Client: The site on this target, a bacterial transglycosylase that may be shown here as a single domain, poses a mixed chemical problem. Nonpolar side chains lie beside acids and bases, so a binder has to bury grease without stranding a charge. The starting point is a minibinder of 91 residues.
Target sequence: MKVTCDGCNKAFDPTNKMLIEHRMQGDLIEVYFNCPICKKKHHVCWHNSETKNLQKLIHKAENAKDGEKVAEYRDKLKTAMDKLNNRT
Starting binder sequence: MKSIKNLFLAIFAIRMQAEKAKDKGLADAADVMLDYVLSSPKKKRELREYLRYLKRTDPDEFYFIKNYAQNSNSSAIKEILEILEEVEKEQ

This is the structural model for those sequences.
């Protein structure tokens, strides 16, 4: 599956090593990757301790086969991610 | 990255590679990024529009993605599957 860079208009195959998490000041992490061809930075999302904790809770609920808690925690995660990422 | 197409394709490709490499940390990161897309009604609507376009213009890729999603235990991927199934029924 190929992704096209909107900087150089070339396609590349994403790799697991391309994803970068950079700690910012406060409780904020930027998740991004760099185009392997033109090196343009591509911001993916913001992350923080609340969203990381919710993801851990989701994985616990998934492993326990607890569909109600999965749904509850995913709804909370969506709210937290929306608040963090969509308030431009 | 502004294009929902490129964002979704990058995240989905990363998720698949993480699972192949058995890299749970990277698979978890990809799932958080999927929930970022799913957290916004605007982004969900744009994703649905892209998937409609993909089914019309590249059905082999559409069904490749759907088949992967059907075989995943990820709750975030299962929500993507729900959108794929809705798009499939529309057409």
């Amino acid at each position: 599956m190929k992704v096209t860079c909107d900087g150089c208009n070339k396609a590349f195959d994403p790799t697991n090593k391309m994803l970068i998490e950079h700690r910012m000041q406060g409780d904020l992490i930027e998740v991004y990757f760099n185009c392997p061809i033109c090196k343009k930075k591509h911001h993916v999302c913001w992350h923080n301790s609340e969203t990381k904790n919710l993801q851990k809770l989701i994985h616990k609920a998934e492993n326990a086969k607890d569909g109600e808690k999965v749904a509850e925690y995913r709804d909370k995660l969506k709210t937290a991610m929306d608040k963090l990422n969509n308030r431009t | 990255m502004k294009s929902i197409k490129n964002l979704f394709l990058a995240i989905f490709a990363i998720r698949m590679q993480a699972e192949k490499a058995k890299d749970k940390g990277l698979a978890d990161a990809a799932d958080v990024m999927l929930d970022y897309v799913l957290s916004s009604p605007k982004k969900k609507r744009e994703l649905r529009e892209y998937l409609r376009y993909l089914k019309r213009t590249d059905p082999d890729e559409f069904y490749f993605i759907k088949n992967y999603a059907q075989n995943s235990n990820s709750s975030a991927i299962k929500e993507i599957l729900e959108i794929l199934e809705e798009v499939e029924k529309e057409q």
How does that binder meet the surface?

Consultant: Mostly through helices 1, 2 and 5. In helix 1, the binder's Ala10 lies against the target's Val3 and Phe33, while Leu9, Phe12 and Ala13 cover the target's Met1. In helix 2, Val32 and Tyr36 sit on largely uncharged ground, and Asp35 forms a salt bridge with the target's Arg74. In helix 5, Ser75 hydrogen-bonds to the target's Glu62, and Glu79 pairs with its Arg74 and Lys78. All of this, including every verdict on binding below, is calculated by structure prediction; none of it has been measured at the bench.

Client: The first candidate joins two substitutions, Phe12Met + Val32Met. Phe12 rests on the target's Met1, and Val32 on its His47, Gln55 and Met81. How is predicted binding affected?

Consultant: Positively, so both substitutions enter the running best. Met12 keeps the contact with the target's Met1. Met32 trades His47 for Thr51 and Leu77 while holding Gln55 and Met81. Methionine's longer, flexible side chain probably suits that spot, though the pair is only tested together.

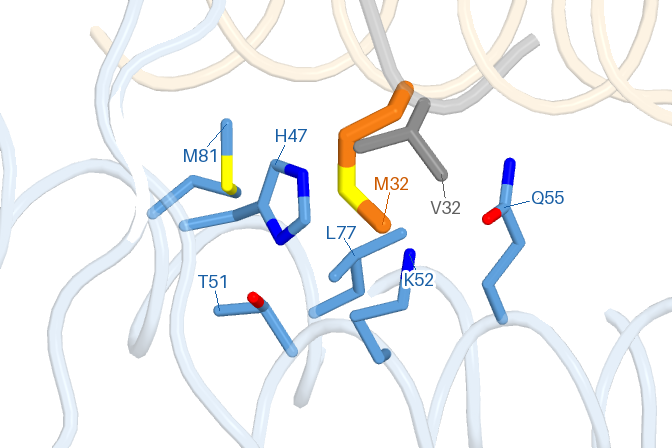
Val32Met with the target's His47, Thr51, Gln55, Leu77 and Met81; the old side chain is gray, the new one orange and the target's residues blue. Here and below, any dashes link polar atoms that lie close in one sampled model; the discussion ignores those that don't recur across predictions.

Client: Next is Ser39Lys, near the end of helix 2, where Ser39 packs against the target's Lys78. What does it do to the binder's predicted affinity?

Consultant: Lowers it, by a large margin, so Ser39 stays. The model finds no settled place for Lys39. The likely reason is charge: a second lysine arrives where the target already presents Lys78.

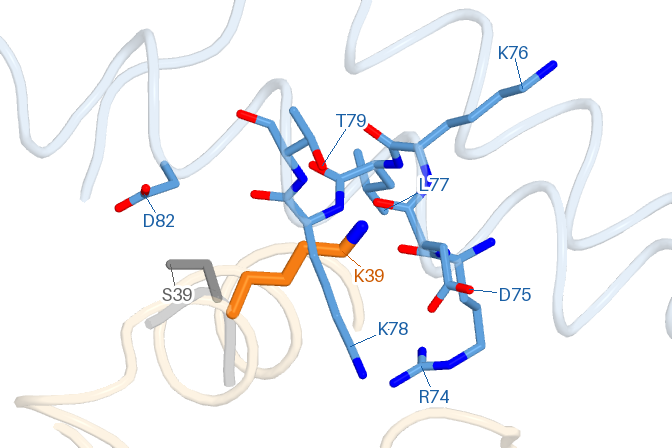
Ser39Lys laid onto the earlier design's pose, near the target's Arg74, Lys78 and Asp82.

Client: Then Gln17Tyr + Ser39Trp. Gln17, in helix 1, touches the target's Pro14 and Thr15; Ser39 is again the residue on Lys78. How does this candidate look for binding?

Consultant: Poor; the prediction is for weaker binding, and the running best is unchanged. Neither aromatic ring settles into a reliable position. Both are much bulkier than what they replace, so crowding is a plausible cause, but the candidate doesn't show which one costs more.

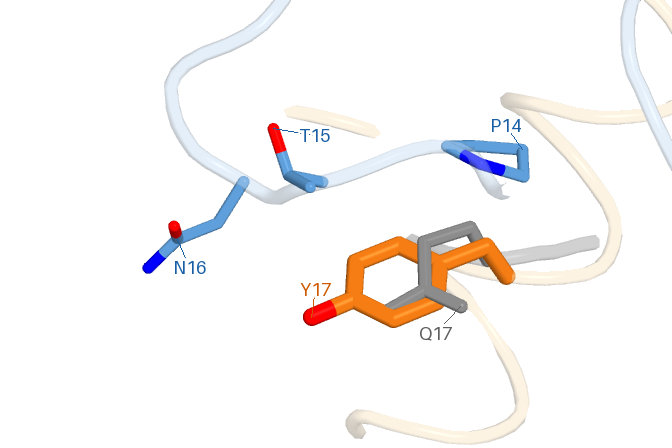
Gln17Tyr beside the target's Pro14, Thr15 and Asn16.

Client: Ala76Glu puts an acid in helix 5, where Ala76 only grazes the target's Arg74. How is predicted binding affected?

Consultant: Negatively, and severely; Ala76 is retained. An acid near an arginine might look attractive, yet the model can't place Glu76 with any certainty. The contacts don't explain the size of the loss.

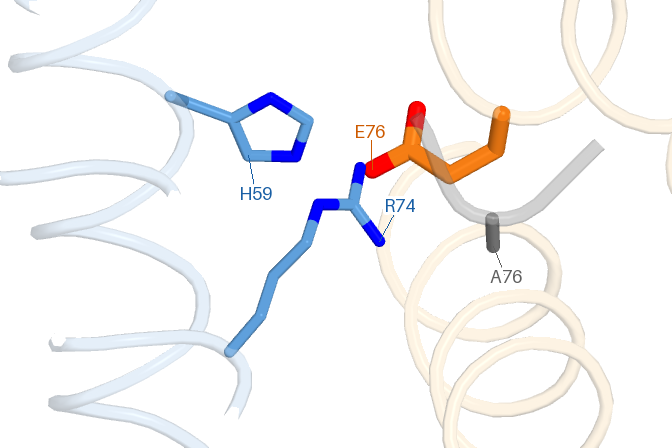
Ala76Glu near the target's His59 and Arg74.

Client: One position earlier is Ser75Glu. Ser75 hydrogen-bonds to the target's Glu62 through both its backbone and its side chain, and lies against Arg74. What does the substitution do to predicted affinity?

Consultant: It lowers it greatly, so Ser75 remains. Glu75 has no dependable position in the model. Serine is small and uncharged, whereas glutamate brings a negative charge towards the target's own Glu62, and repulsion is the likely cost.

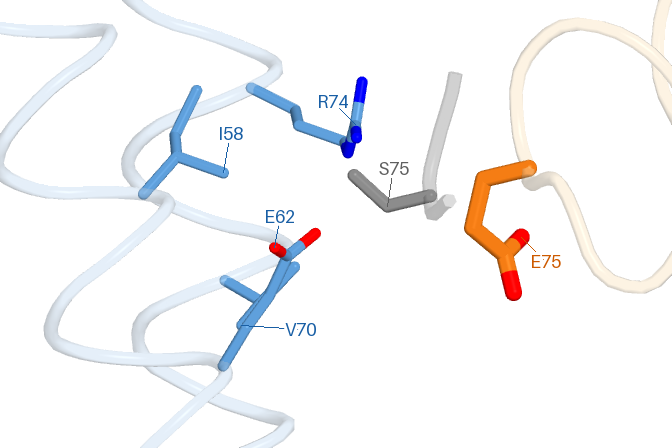
Ser75Glu with the target's Ile58, Glu62, Val70 and Arg74.

Client: Gln17Glu + Glu79Gln comes next. Gln17 touches the target's Pro14 and Thr15, and Glu79 makes salt bridges with its Arg74 and Lys78. How does that look for binding?

Consultant: Unfavorable: binding is predicted to weaken, and neither substitution is kept. Glu17 holds on to Pro14 but loses Thr15. Gln79 keeps only a hydrogen bond to Lys78. Giving up the negative charge between two basic residues probably hurts, although the share due to Glu17 can't be separated.

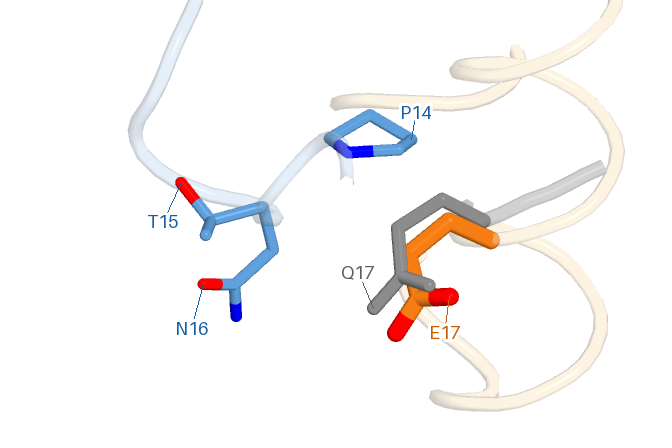
Gln17Glu beside the target's Pro14, Thr15 and Asn16.

Client: Asp35Glu + Tyr36Glu changes two neighbors in helix 2. Asp35 pairs with the target's Arg74 and packs on Leu77; Tyr36 covers Cys45, Met81 and Asn85. How is predicted binding affected?

Consultant: Negatively, with a large drop, so Asp35 and Tyr36 both stay. Neither glutamate finds a clear position. Replacing a broad aromatic ring with a charge over Cys45 and Met81 is the more obvious mismatch, but that's an inference, since the two substitutions arrive together.

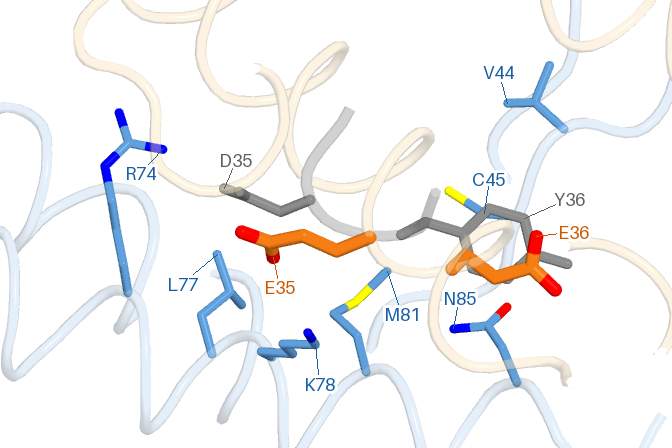
Asp35Glu and Tyr36Glu with the target's Cys45, Arg74, Leu77, Met81 and Asn85.

Client: Lys24Tyr + Asp28Glu is also in helix 2. Lys24 has only a marginal contact with the target's His59. Asp28 hydrogen-bonds to His59, and its backbone does the same with Gln55. What happens to predicted affinity?

Consultant: It falls, and the running best stands. Both new side chains are left without a trustworthy placement. Glu28 keeps the charge but is longer than aspartate, which may spoil a close fit at His59. Tyr24 could equally be responsible.

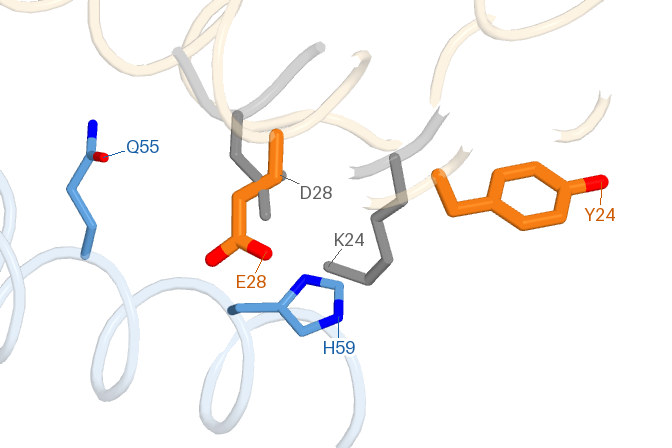
Lys24Tyr and Asp28Glu near the target's Gln55 and His59.

Client: Gln17Asn + Tyr68His returns to the residue on the target's Pro14 and Thr15, and adds a helix 4 position with no lasting contact with the target. How does it look for binding?

Consultant: Unremarkable, with predicted binding about level, so neither substitution is adopted. Asn17's side chain hydrogen-bonds to the backbone of Pro14, which may make up for its smaller contact area. His68, like Tyr68, stays clear of the target.

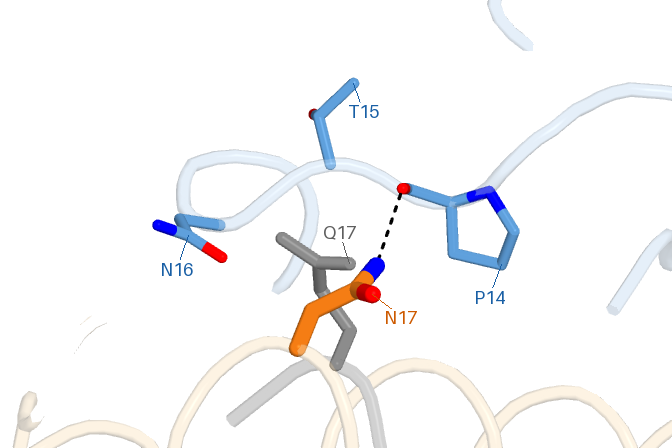
Gln17Asn beside the target's Pro14, Thr15 and Asn16.

Client: Glu61Pro is a single substitution in helix 4, where Glu61 just reaches the target's Met1. How is predicted binding affected?

Consultant: It isn't, really, and Glu61 is kept. Pro61 loses that slight contact. Elsewhere, the binder's own Met1 gains a backbone hydrogen bond to the target's His42, while Met12 lets go of the target's Met1. Little was at stake at position 61, which fits the flat result.

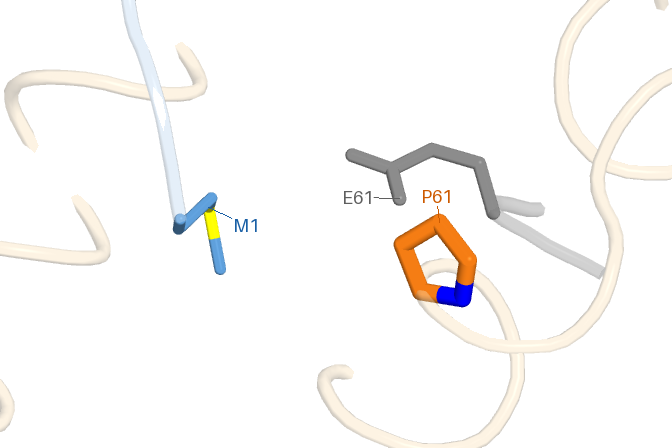
Glu61Pro near the target's Met1.

Client: Ala29Ser + Ser75Glu brings Glu75 back with a partner. Ala29, in helix 2, lightly touches the target's Leu19 and Gln55; Ser75 has the hydrogen bonds to Glu62. What does the pair do to predicted affinity?

Consultant: Nothing meaningful; it holds roughly steady, and the running best is unchanged. Glu75 keeps the backbone hydrogen bond to Glu62 but sits close to that like charge. Ser29 gains a hydrogen bond to the target's Glu21. Since Ser75Glu alone is predicted to be far worse against this same running best, Ser29 appears to offset much of its cost.

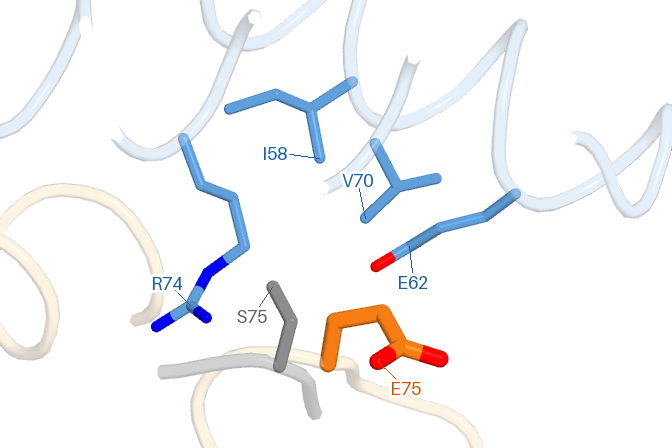
Ser75Glu, from the pair with Ala29Ser, near the target's Ile58, Glu62, Val70 and Arg74.

Client: Ala13Tyr + Asp31Tyr adds two rings. Ala13 packs against the target's Met1 and Pro14, while Asp31 scarcely meets Gln55. How does this look for binding?

Consultant: Poor; binding is expected to deteriorate, and both original residues stay. The model settles on no position for either tyrosine. At 13, a small alanine already lies against the target, so a large ring may lack room, but the pair doesn't isolate that effect.

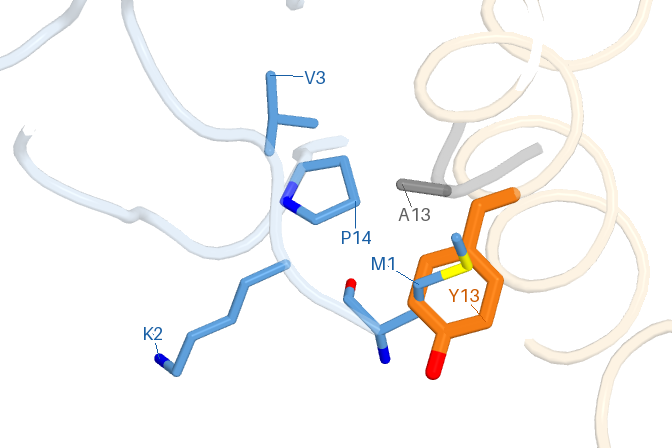
Ala13Tyr laid onto the earlier design's pose, near the target's Met1, Lys2, Val3 and Pro14.

Client: Asn6Ile + Ile65Met affects helices 1 and 4. Asn6 hardly meets the target's Asp6, and Ile65 rests on its Met1. How is predicted binding affected?

Consultant: Positively, and both substitutions join the running best. Ile6 now packs against the target's Asp6, and Met65 keeps the contact with Met1. Leu7 also reaches Val44, and Ala10 reaches Phe33. A nonpolar residue at 6 probably suits the nearby Val3 and Phe33, though Met65 may contribute as well.

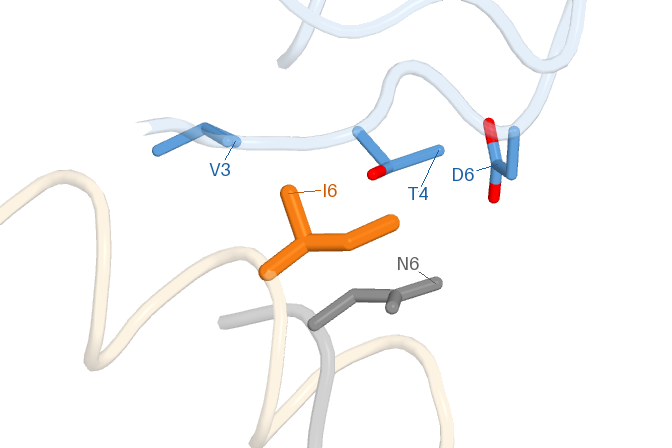
Asn6Ile near the target's Val3, Thr4 and Asp6.

Client: Ala29Thr is a single substitution on the updated design. Ala29 has only a faint contact with the target's Glu21. What does it do to predicted affinity?

Consultant: Raises it, so Thr29 is carried forward. Its side chain hydrogen-bonds to Glu21, as Ser29's does. A small hydroxyl-bearing residue gives that acid a polar partner, which is the likely source of the gain.

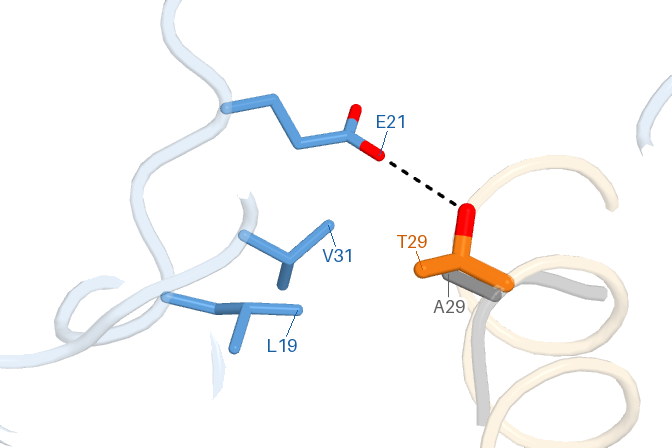
Ala29Thr with the target's Leu19, Glu21 and Val31.

Client: Leu7Asn + Arg48Lys follows. Leu7, in helix 1, packs against the target's Val44; Arg48, in helix 3, has no lasting contact with the target. How does it look for binding?

Consultant: Poor, with a large predicted loss, so Leu7 and Arg48 remain. Asn7 is reduced to a slight touch on His43 and Val44, and Lys48 stays away from the target. Swapping a nonpolar side chain for a polar one against Val44 is the likely problem, but Ile6 also loses Asp6, and Lys48 may have an effect of its own.

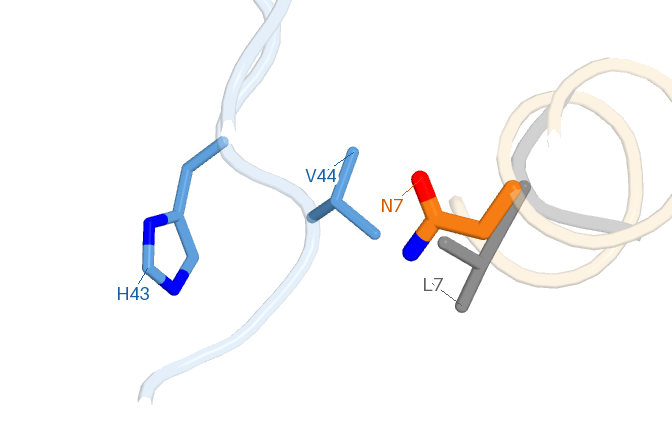
Leu7Asn near the target's His43 and Val44.

Client: Met33Ala + Leu34Phe changes adjacent residues in helix 2. Met33 packs on the target's Val44 and Cys45; Leu34 makes no steady contact with the target. How is predicted binding affected?

Consultant: Positively, and both substitutions enter the running best. Ala33 keeps only a trace of the old contact, and Phe34 still doesn't reach the target. Ile11 gains Leu19, and Asp28 regains its backbone hydrogen bond to Gln55, but Tyr36 loses Met81. These mixed changes don't explain the improvement, and the pair can't be split.

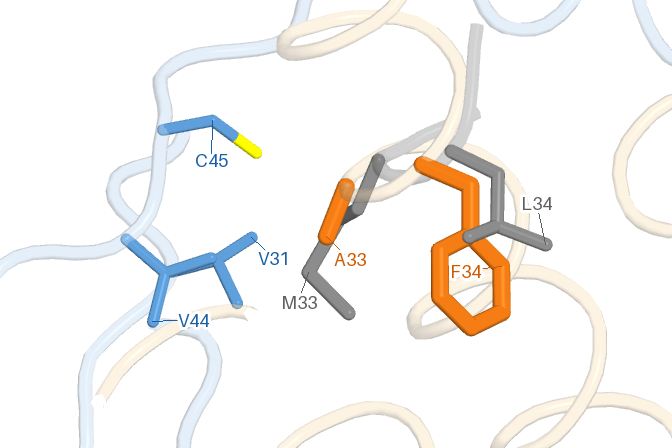
Met33Ala and Leu34Phe near the target's Val31, Val44 and Cys45.

Client: Ser3Lys + Leu7Asn tests Asn7 again, on this newer design. Ser3 has no lasting contact with the target, and Leu7 packs on Val44. What does the pair do to predicted affinity?

Consultant: Nothing meaningful; affinity is modelled as about the same, and the running best keeps Ser3 and Leu7. Here Asn7's side chain hydrogen-bonds to the backbone of His43, which may repay the lost packing. Lys3 stays off the target. Asn7 therefore isn't ruinous in every setting.

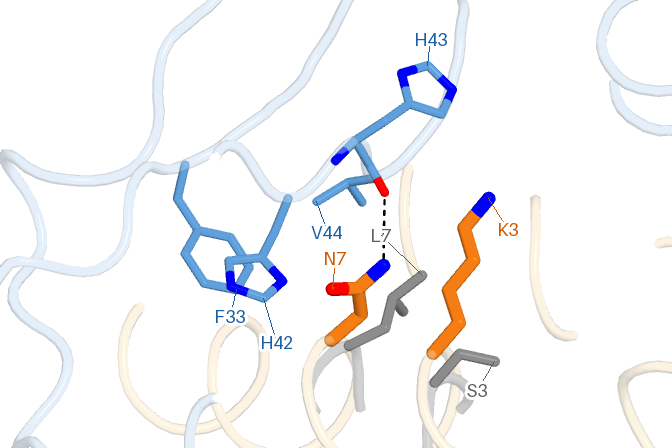
Ser3Lys and Leu7Asn near the target's Phe33, His42, His43 and Val44.

Client: Which design stands at the end, and what does it carry?

Consultant: The running best after Met33Ala + Leu34Phe is the overall best. It carries Asn6Ile, Phe12Met, Ala29Thr, Val32Met, Met33Ala, Leu34Phe and Ile65Met, and is predicted to bind far better than the start. Whether it binds in reality is unknown.
Final binder sequence: MKSIKILFLAIMAIRMQAEKAKDKGLADTADMAFDYVLSSPKKKRELREYLRYLKRTDPDEFYFMKNYAQNSNSSAIKEILEILEEVEKEQ

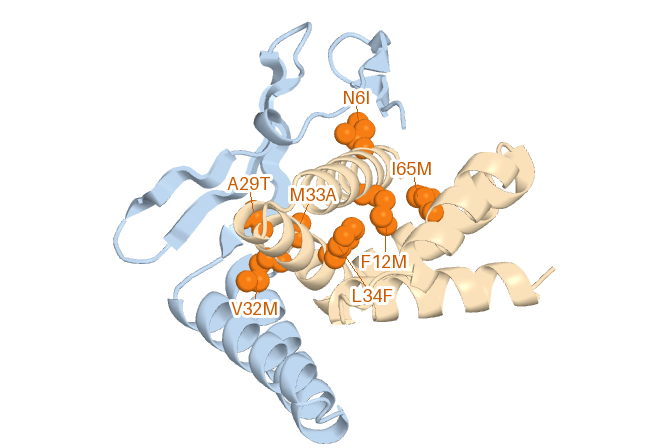
The whole final complex, with the target pale blue, the binder pale orange and the side chains that differ from the start as orange spheres.

Client: So what does this target want from a binder?

Consultant: The predictions favor a nonpolar face on helix 1. Ile6 meets the target's Val3, Asp6, Phe33 and His42; Leu7 covers Val44; Leu9 and Met12 cover Met1. Position 7 tolerates asparagine in one setting but not another, so leucine is the safer choice. Small Ala10 and Ala13 fit close to the surface, and a bulky ring at 13 is suspect, though tested only in company.

On helix 2, the predictions favor a small hydroxyl residue at 29 to meet Glu21, a long nonpolar side chain at 32, and Tyr36 over Val44, Cys45 and Asn85. Asp28 serves His59 and Asp35 serves Arg74; lengthening either to glutamate appears only in losing pairs, so the case against it is suggestive. Position 39 wants to stay small, and lysine there is clearly disfavored.

On helix 5, Ser75 suits Glu62, Ala76 is best left alone, and an acid at 79 answers Arg74 and Lys78. The main things to avoid are a glutamate at 75 facing Glu62 without compensation, a positive charge beside Lys78, and large side chains where small ones already fit. The benefit of Ala33 with Phe34 is best treated as a property of the pair, its cause still open.